# A minibinder for methionine--tRNA ligase

The target was methionine--tRNA ligase from Pseudomonadota.

Target sequence: MKHWWEASKEEVKAAAAPVTGPLADDPIQETITFDDFAKVDLRVALIENAEFVEGSDKLLRLTLDLGGEKRNVFSGIRSAYPDPQALIGRHTIMVANLAPRKMRFGISEGMVMAAGPGGKDIFLLSPDAGAKPGHQVK

Starting binder sequence: QILWPGERRRAKRILRGLLAALEAGEYSEEALKAYAEAVRSIYEAVRDEEPSPEIERMAALLRELADLAESAGDRERMISIIRELLRILQ

Modelled complex:
């Protein structure tokens, strides 16, 4: 099912409306500097465990291995990944230097990177084969 | 800070989109129901935050907004709620 926003734009499109698609839905944000980007520490992580969070319709609890360091991360990807066991063994990308965040279910020690508009259209970022836990994204 | 950065940006975009549609008077019942679903997804994300008076307030507003959108209810009340939510998310 198309998101209402996309369907709404398509209905207007025949009247010389602007371009549709992901960039029209989520325009590129303001320019940043190299120093701004350098503050974000992105790492390859192995999904060592993934499970449902009791009491949440949106969260999975992920145990991420950064190559000798483990992180507990809550991620709102449940609607797109209803079989969390299938995630175990995948490599993904995470923000490794976020301050821990208190949530209703405990402390989240990072954030996994995903793309998409939400709902069932959430796509985890993964590196090419050969990347190892702890490799830094440059 | 309420919501993860991506969730926060998405929440603002959804709320601004609904606000624009309501102010313009250009929306279908199907569009409002799609908005209601999107607003409920924001509500669920906010419910997963650490409880606080601000989180409780925001959750209550989101729930009311979703119900009003689903029922094609009070347009001016929806606009008022959205403006308050956007103020909270600043």
């Amino acid at each position: 099912m198309k998101h209402w926003w996309e369907a709404s734009k398509e209905e207007v499109k025949a009247a010389a409306a602007p371009v549709t698609g992901p960039l029209a839905d989520d325009p590129i944000q303001e320019t940043i500097t190299f120093d701004d980007f350098a503050k974000v520490d992105l790492r390859v992580a192995l999904i060592e465990n993934a499970e449902f969070v009791e009491g949440s319709d949106k969260l999975l609890r992920l145990t991420l291995d950064l190559g000798g360091e483990k992180r507990n991360v809550f991620s709102g990807i449940r609607s797109a990944y209803p079989d969390p066991q299938a995630l175990i063994g995948r490599h993904t990308i995470m923000v490794a230097n976020l301050a821990p965040r208190k949530m209703r279910f405990g402390i989240s020690e990072g954030m996994v990177m995903a793309a998409g508009p939400g709902g069932k259209d959430i796509f985890l970022l993964s590196p090419d084969a050969g990347a190892k836990p702890g490799h830094q994204v440059k | 800070q309420i919501l993860w950065p991506g969730e926060r940006r998405r929440a603002k975009r959804i709320l601004r989109g609904l606000l624009a549609a309501l102010e313009a008077g250009e929306y279908s019942e199907e569009a409002l129901k799609a908005y209601a679903e999107a607003v409920r997804s924001i509500y669920e994300a906010v419910r997963d935050e650490e409880p606080s008076p601000e989180i409780e307030r925001m959750a209550a507003l989101l729930r009311e907004l979703a119900d009003l959108a689903e029922s094609a209810g009070d347009r001016e009340r929806m606009i008022s709620i959205i403006r308050e939510l956007l103020r909270i998310l600043q």

Every structure, and every verdict on binding, was computed rather than measured.

## The binder's two helices

It was A34L that came first, and this mutant was predicted to bind about as tightly as the starting design, our template. Neither alanine nor leucine made a steady target contact from this spot in the binder's second helix, and the template stayed as it was.

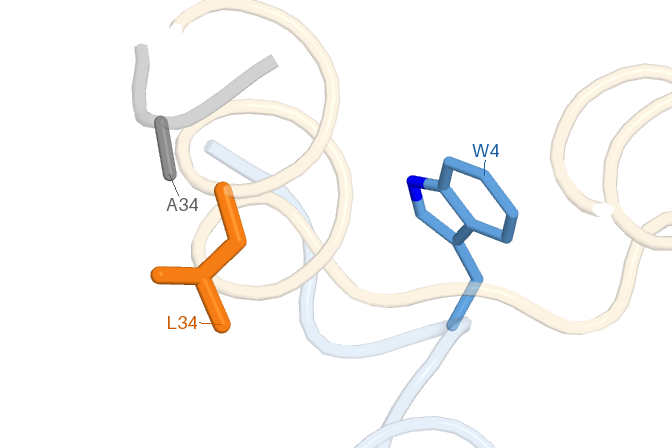
A34L with target W4; in the close-ups, the old side chain is gray, the new one orange and target residues blue. Only one of the repeated predictions is pictured each time, with dashes for its possible hydrogen bonds; the text goes by what most predictions agree on, which may be fewer bonds.

So here was the deal with Y35H: predicted binding was about the same. Binder Y35 had rested against target W4, whereas histidine found no lasting partner. Elsewhere, binder R10 lost its hydrogen bond to target P117, binder A45 its contact with target K58, and binder E50 its salt bridge to target K102. The contacts did not explain why these losses were tolerated.

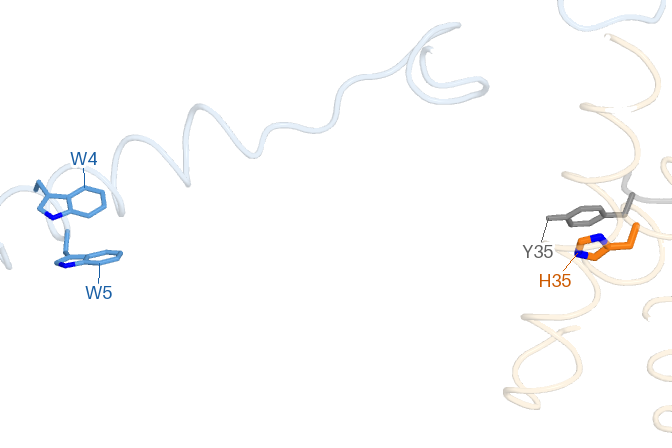
Y35H with target W4 and W5.

The thing to know about R10L was that it left the modelled binding much as it was. In the binder's first helix, leucine gave up arginine's hydrogen bond to the backbone of target P117. The pose shifted, and binder S41 gained a hydrogen bond to target K58, which may have compensated.

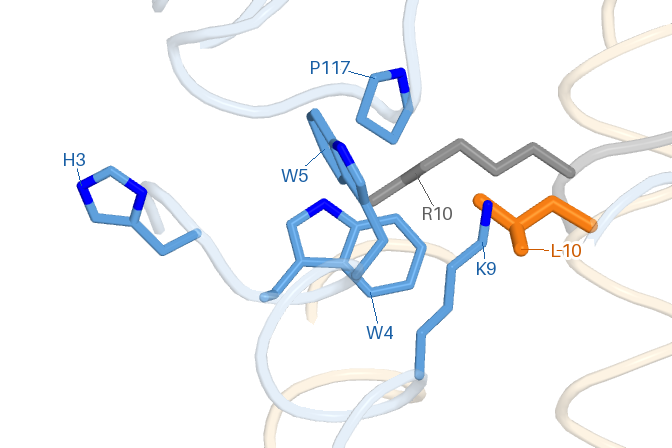
R10L with target H3, W4, W5, K9 and P117.

Next it was R13Y, in the same helix, and the result was a looser predicted binder. Arginine had lain against target D25 and formed a salt bridge with target D26. The tyrosine mutant could not be placed reliably, so we can only infer that this acidic patch missed the positive charge.

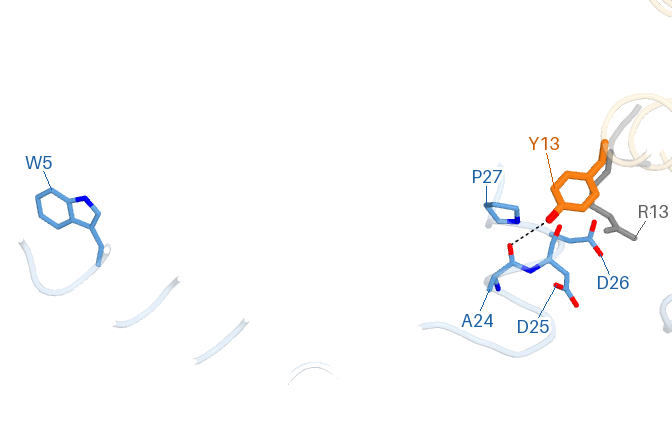
R13Y with target W5, A24, D25, D26 and P27.

With A34W, the story was that computed binding stayed about level. Even tryptophan found no steady hold on the target from this position. The salt bridge between binder E50 and target K102 disappeared, again at no evident cost.

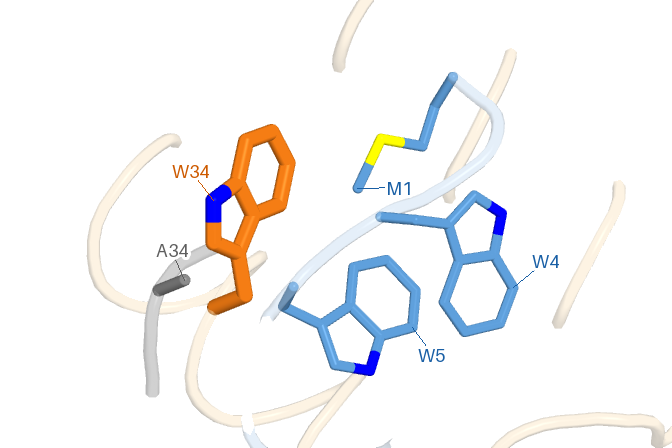
A34W with target M1, W4 and W5.

## Around target K58 and the P117 loop

The thing to know about S41D was that it greatly strengthened the predicted interaction. Serine, in the binder's second helix, had only grazed target K58, but aspartate formed a salt bridge with it. Binder W4 also gained a contact with target M103. Giving the lysine an oppositely charged partner was the likely source of the gain, and this mutant became the template.

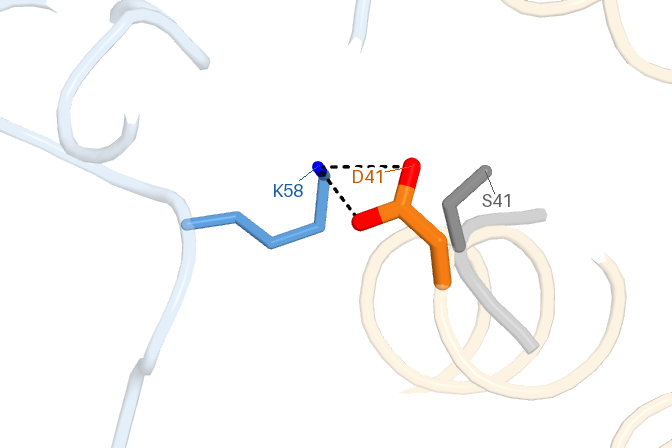
S41D with target K58.

Then it was R10Y, which gave a tighter predicted binder than that new template. Arginine's hydrogen bond to the target P117 backbone went, and tyrosine settled against target G118 and G119. Binder R13 now bonded to that P117 backbone and leaned on target D25. Glycines leave the backbone exposed, which may suit a flat ring; leucine, on the earlier template, had found no such hold. R10Y was carried forward with S41D.

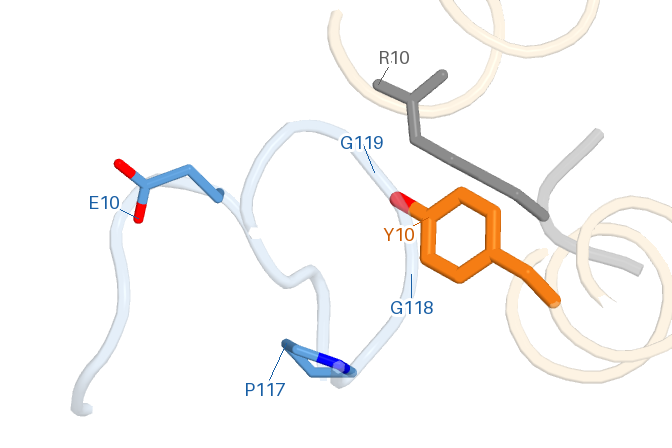
R10Y with target E10, P117, G118 and G119.

## The binder's loops

Here was the deal with Q1D: it was expected to bind about as well as the template. At the binder's N-terminus, glutamine and aspartate alike merely brushed target R101. An opposite charge apparently added little without a settled pairing.

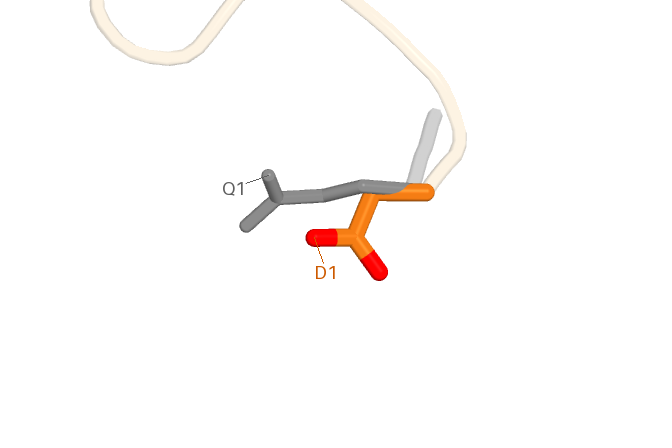
Q1D, with no target residue close enough to be drawn.

The point about S28A was that it left the predicted affinity essentially alone. Serine in this binder loop had no stable target contact, and alanine only skimmed target W5, probably too lightly to matter.

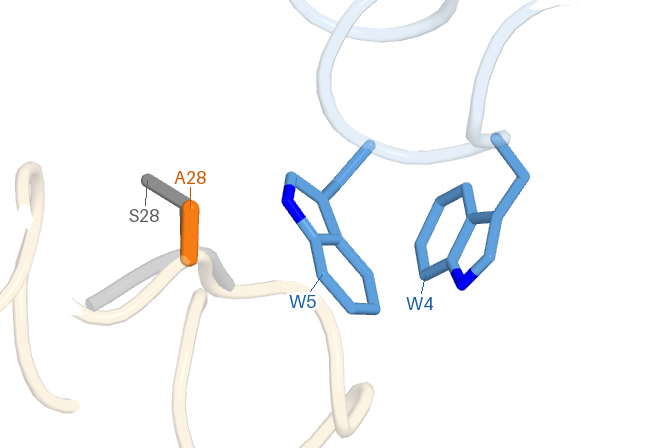
S28A with target W4 and W5.

When it was the turn of E49R, the result was a far looser predicted binder. Glutamate, in the loop after the binder's second helix, had formed a salt bridge with target R101. No trustworthy pose emerged for the mutant, but reversing the charge plausibly turned attraction into repulsion. The template kept E49.

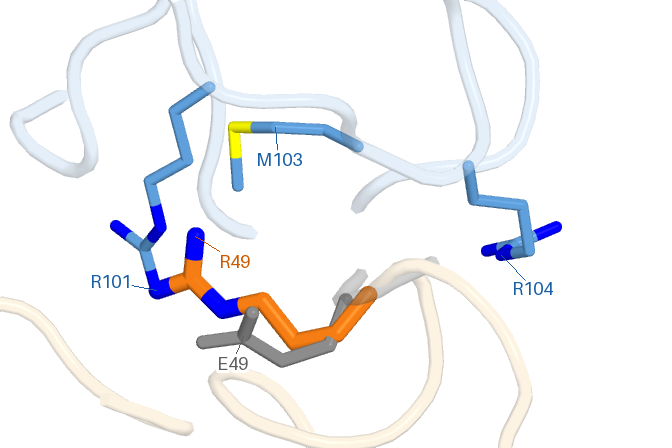
E49R laid onto the earlier design's pose, with target R101, M103 and R104.

## Around target D26 and the S56 loop

So here was the deal with R13H: modelled binding was far worse. Histidine still touched target D25, but lost both the salt bridge to target D26 and the hydrogen bond to the target P117 backbone. Binder Y10 also lost contact with target G119. Histidine is shorter and mostly neutral, so this result, like R13Y, suggested a need for arginine's reach and charge.

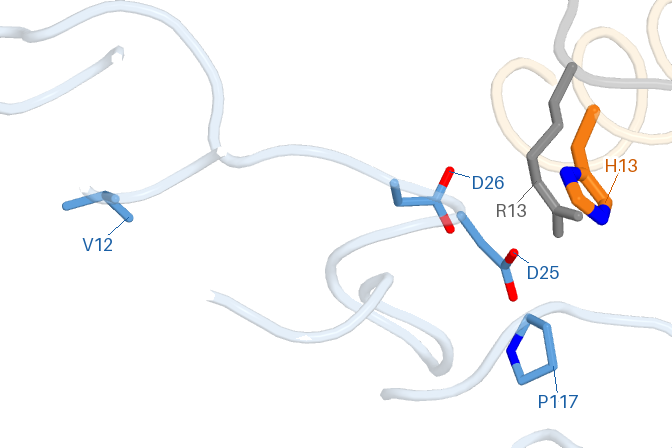
R13H with target V12, D25, D26 and P117.

The thing to know about E44A was that it strengthened the computed interaction. Glutamate, in the binder's second helix, had rested on target K58 but also sat near the negative charge of target D57. Alanine preserved the lysine contact without that like-charge pairing, so the gain probably came from relieving repulsion. E44A joined the template.

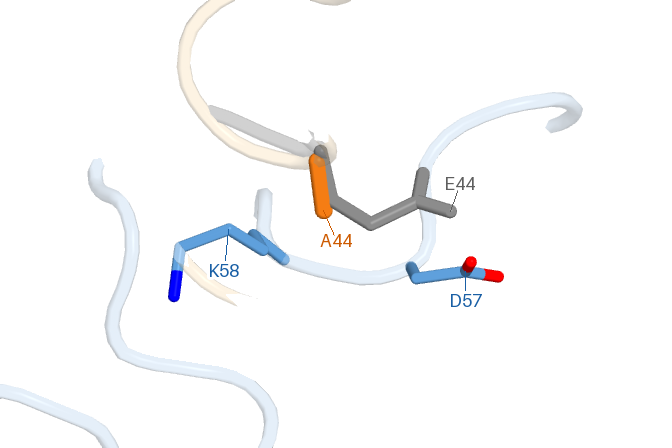
E44A with target D57 and K58.

It was D48E that followed, one helical turn along, and this mutant was predicted to bind far more loosely. Both side chains hydrogen-bonded to target S56 and touched target L59, and the backbone hydrogen bond to target R104 survived. But glutamate lost the salt bridge to target R104 and the packing against target F105. New contacts, from glutamate to target K58 and from binder W4 to target M103, did not make up the difference. The charge was unchanged, so one extra methylene seemed enough to spoil the fit.

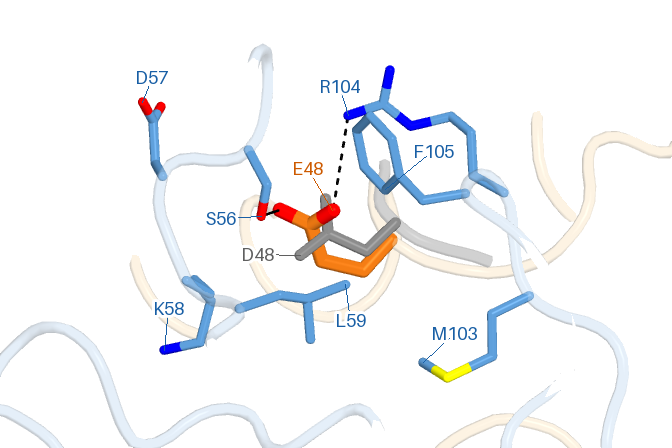
D48E with target S56, D57, K58, L59, M103, R104 and F105.

## The binder's loops and first helix

With A72G, the story was that predicted binding hardly moved. Neither residue held a target contact from this binder loop. Binder W4 picked up target M103, without evident benefit.

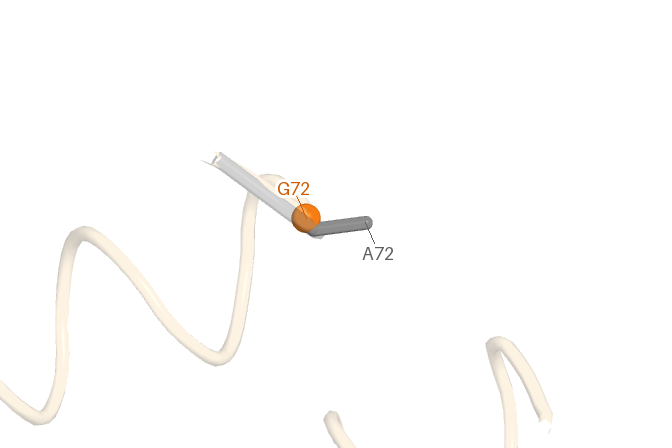
A72G, with no target residue near enough to be drawn.

The point about R9N was that it weakened the modelled interaction. From the binder's first helix, arginine had both lain against target Q29 and hydrogen-bonded to it. Asparagine managed only a glancing touch on target D26, presumably being too short to do the same job. Binder R13 also lost its packing against target D25, although binder W4 gained target M103. The template kept R9.

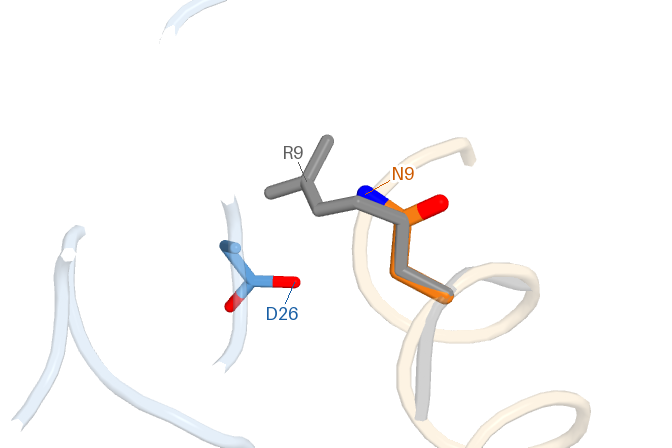
R9N with target D26, the old binder laid onto the new pose.

Then it was E50H, and the mutant was predicted to be about as tight a binder as the template. In this binder loop, histidine stayed against target K102 and M103 but gave up the salt bridge to K102, while binder W4 again reached target M103. As with Y35H and A34W, that bridge looked dispensable.

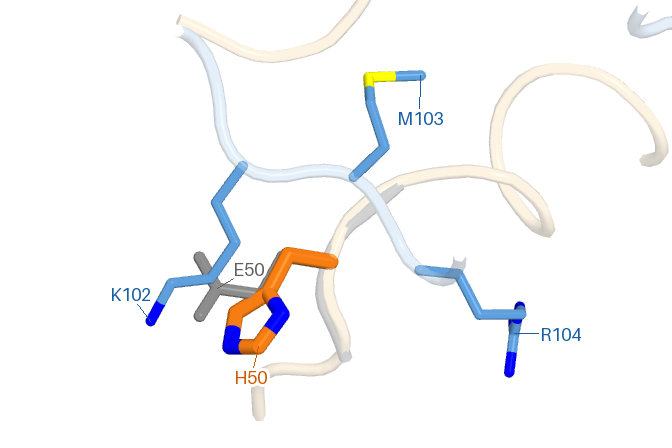
E50H with target K102, M103 and R104.

And the deal with L3M was that computed binding stayed about the same. Near the binder's N-terminus, leucine and methionine each only grazed target R101. The contact between binder W4 and target M103 appeared here too, and the template was unchanged.

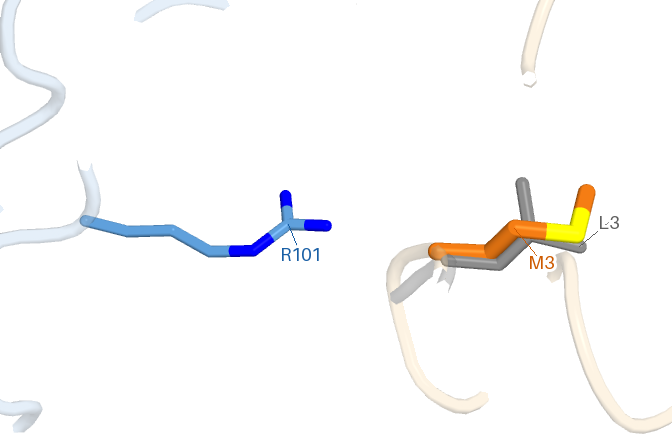
L3M with target R101.

## The whole interface

The best design overall carried three substitutions, R10Y, S41D and E44A. It was predicted to bind far better than the starting design, and its interface was modelled with confidence.

Final binder sequence: QILWPGERRYAKRILRGLLAALEAGEYSEEALKAYAEAVRDIYAAVRDEEPSPEIERMAALLRELADLAESAGDRERMISIIRELLRILQ

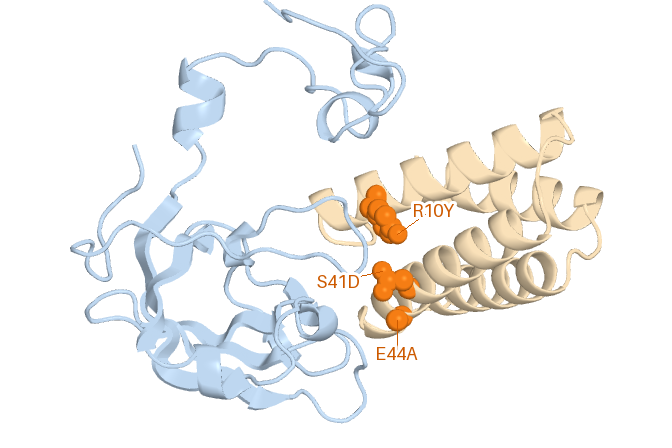
The whole final complex, with the target pale blue, the binder pale orange and the side chains that differ from the start as orange spheres.

So what did this target want? The predictions favored well-placed charges of the right length. In and just after the binder's second helix, that meant aspartate at 41 for target K58, aspartate at 48 for target S56, R104 and F105, and glutamate at 49 for target R101. At binder position 44, near target D57, they preferred a small, neutral alanine.

On the binder's first helix, they favored arginine at 9 for target Q29, arginine at 13 for target D25, D26 and P117, and tyrosine at 10 against target G118 and G119. Binder W4 nestled against target R101, S108 and M111, but it was never substituted, so its contribution remained untested.

The predictions argued against an acid at binder position 44, a longer acid at 48, a positive charge at 49, a ring at 13 or a short side chain at 9. The substitutions tried at binder positions 1, 3, 28, 34, 35, 50 and 72 made little difference to predicted binding.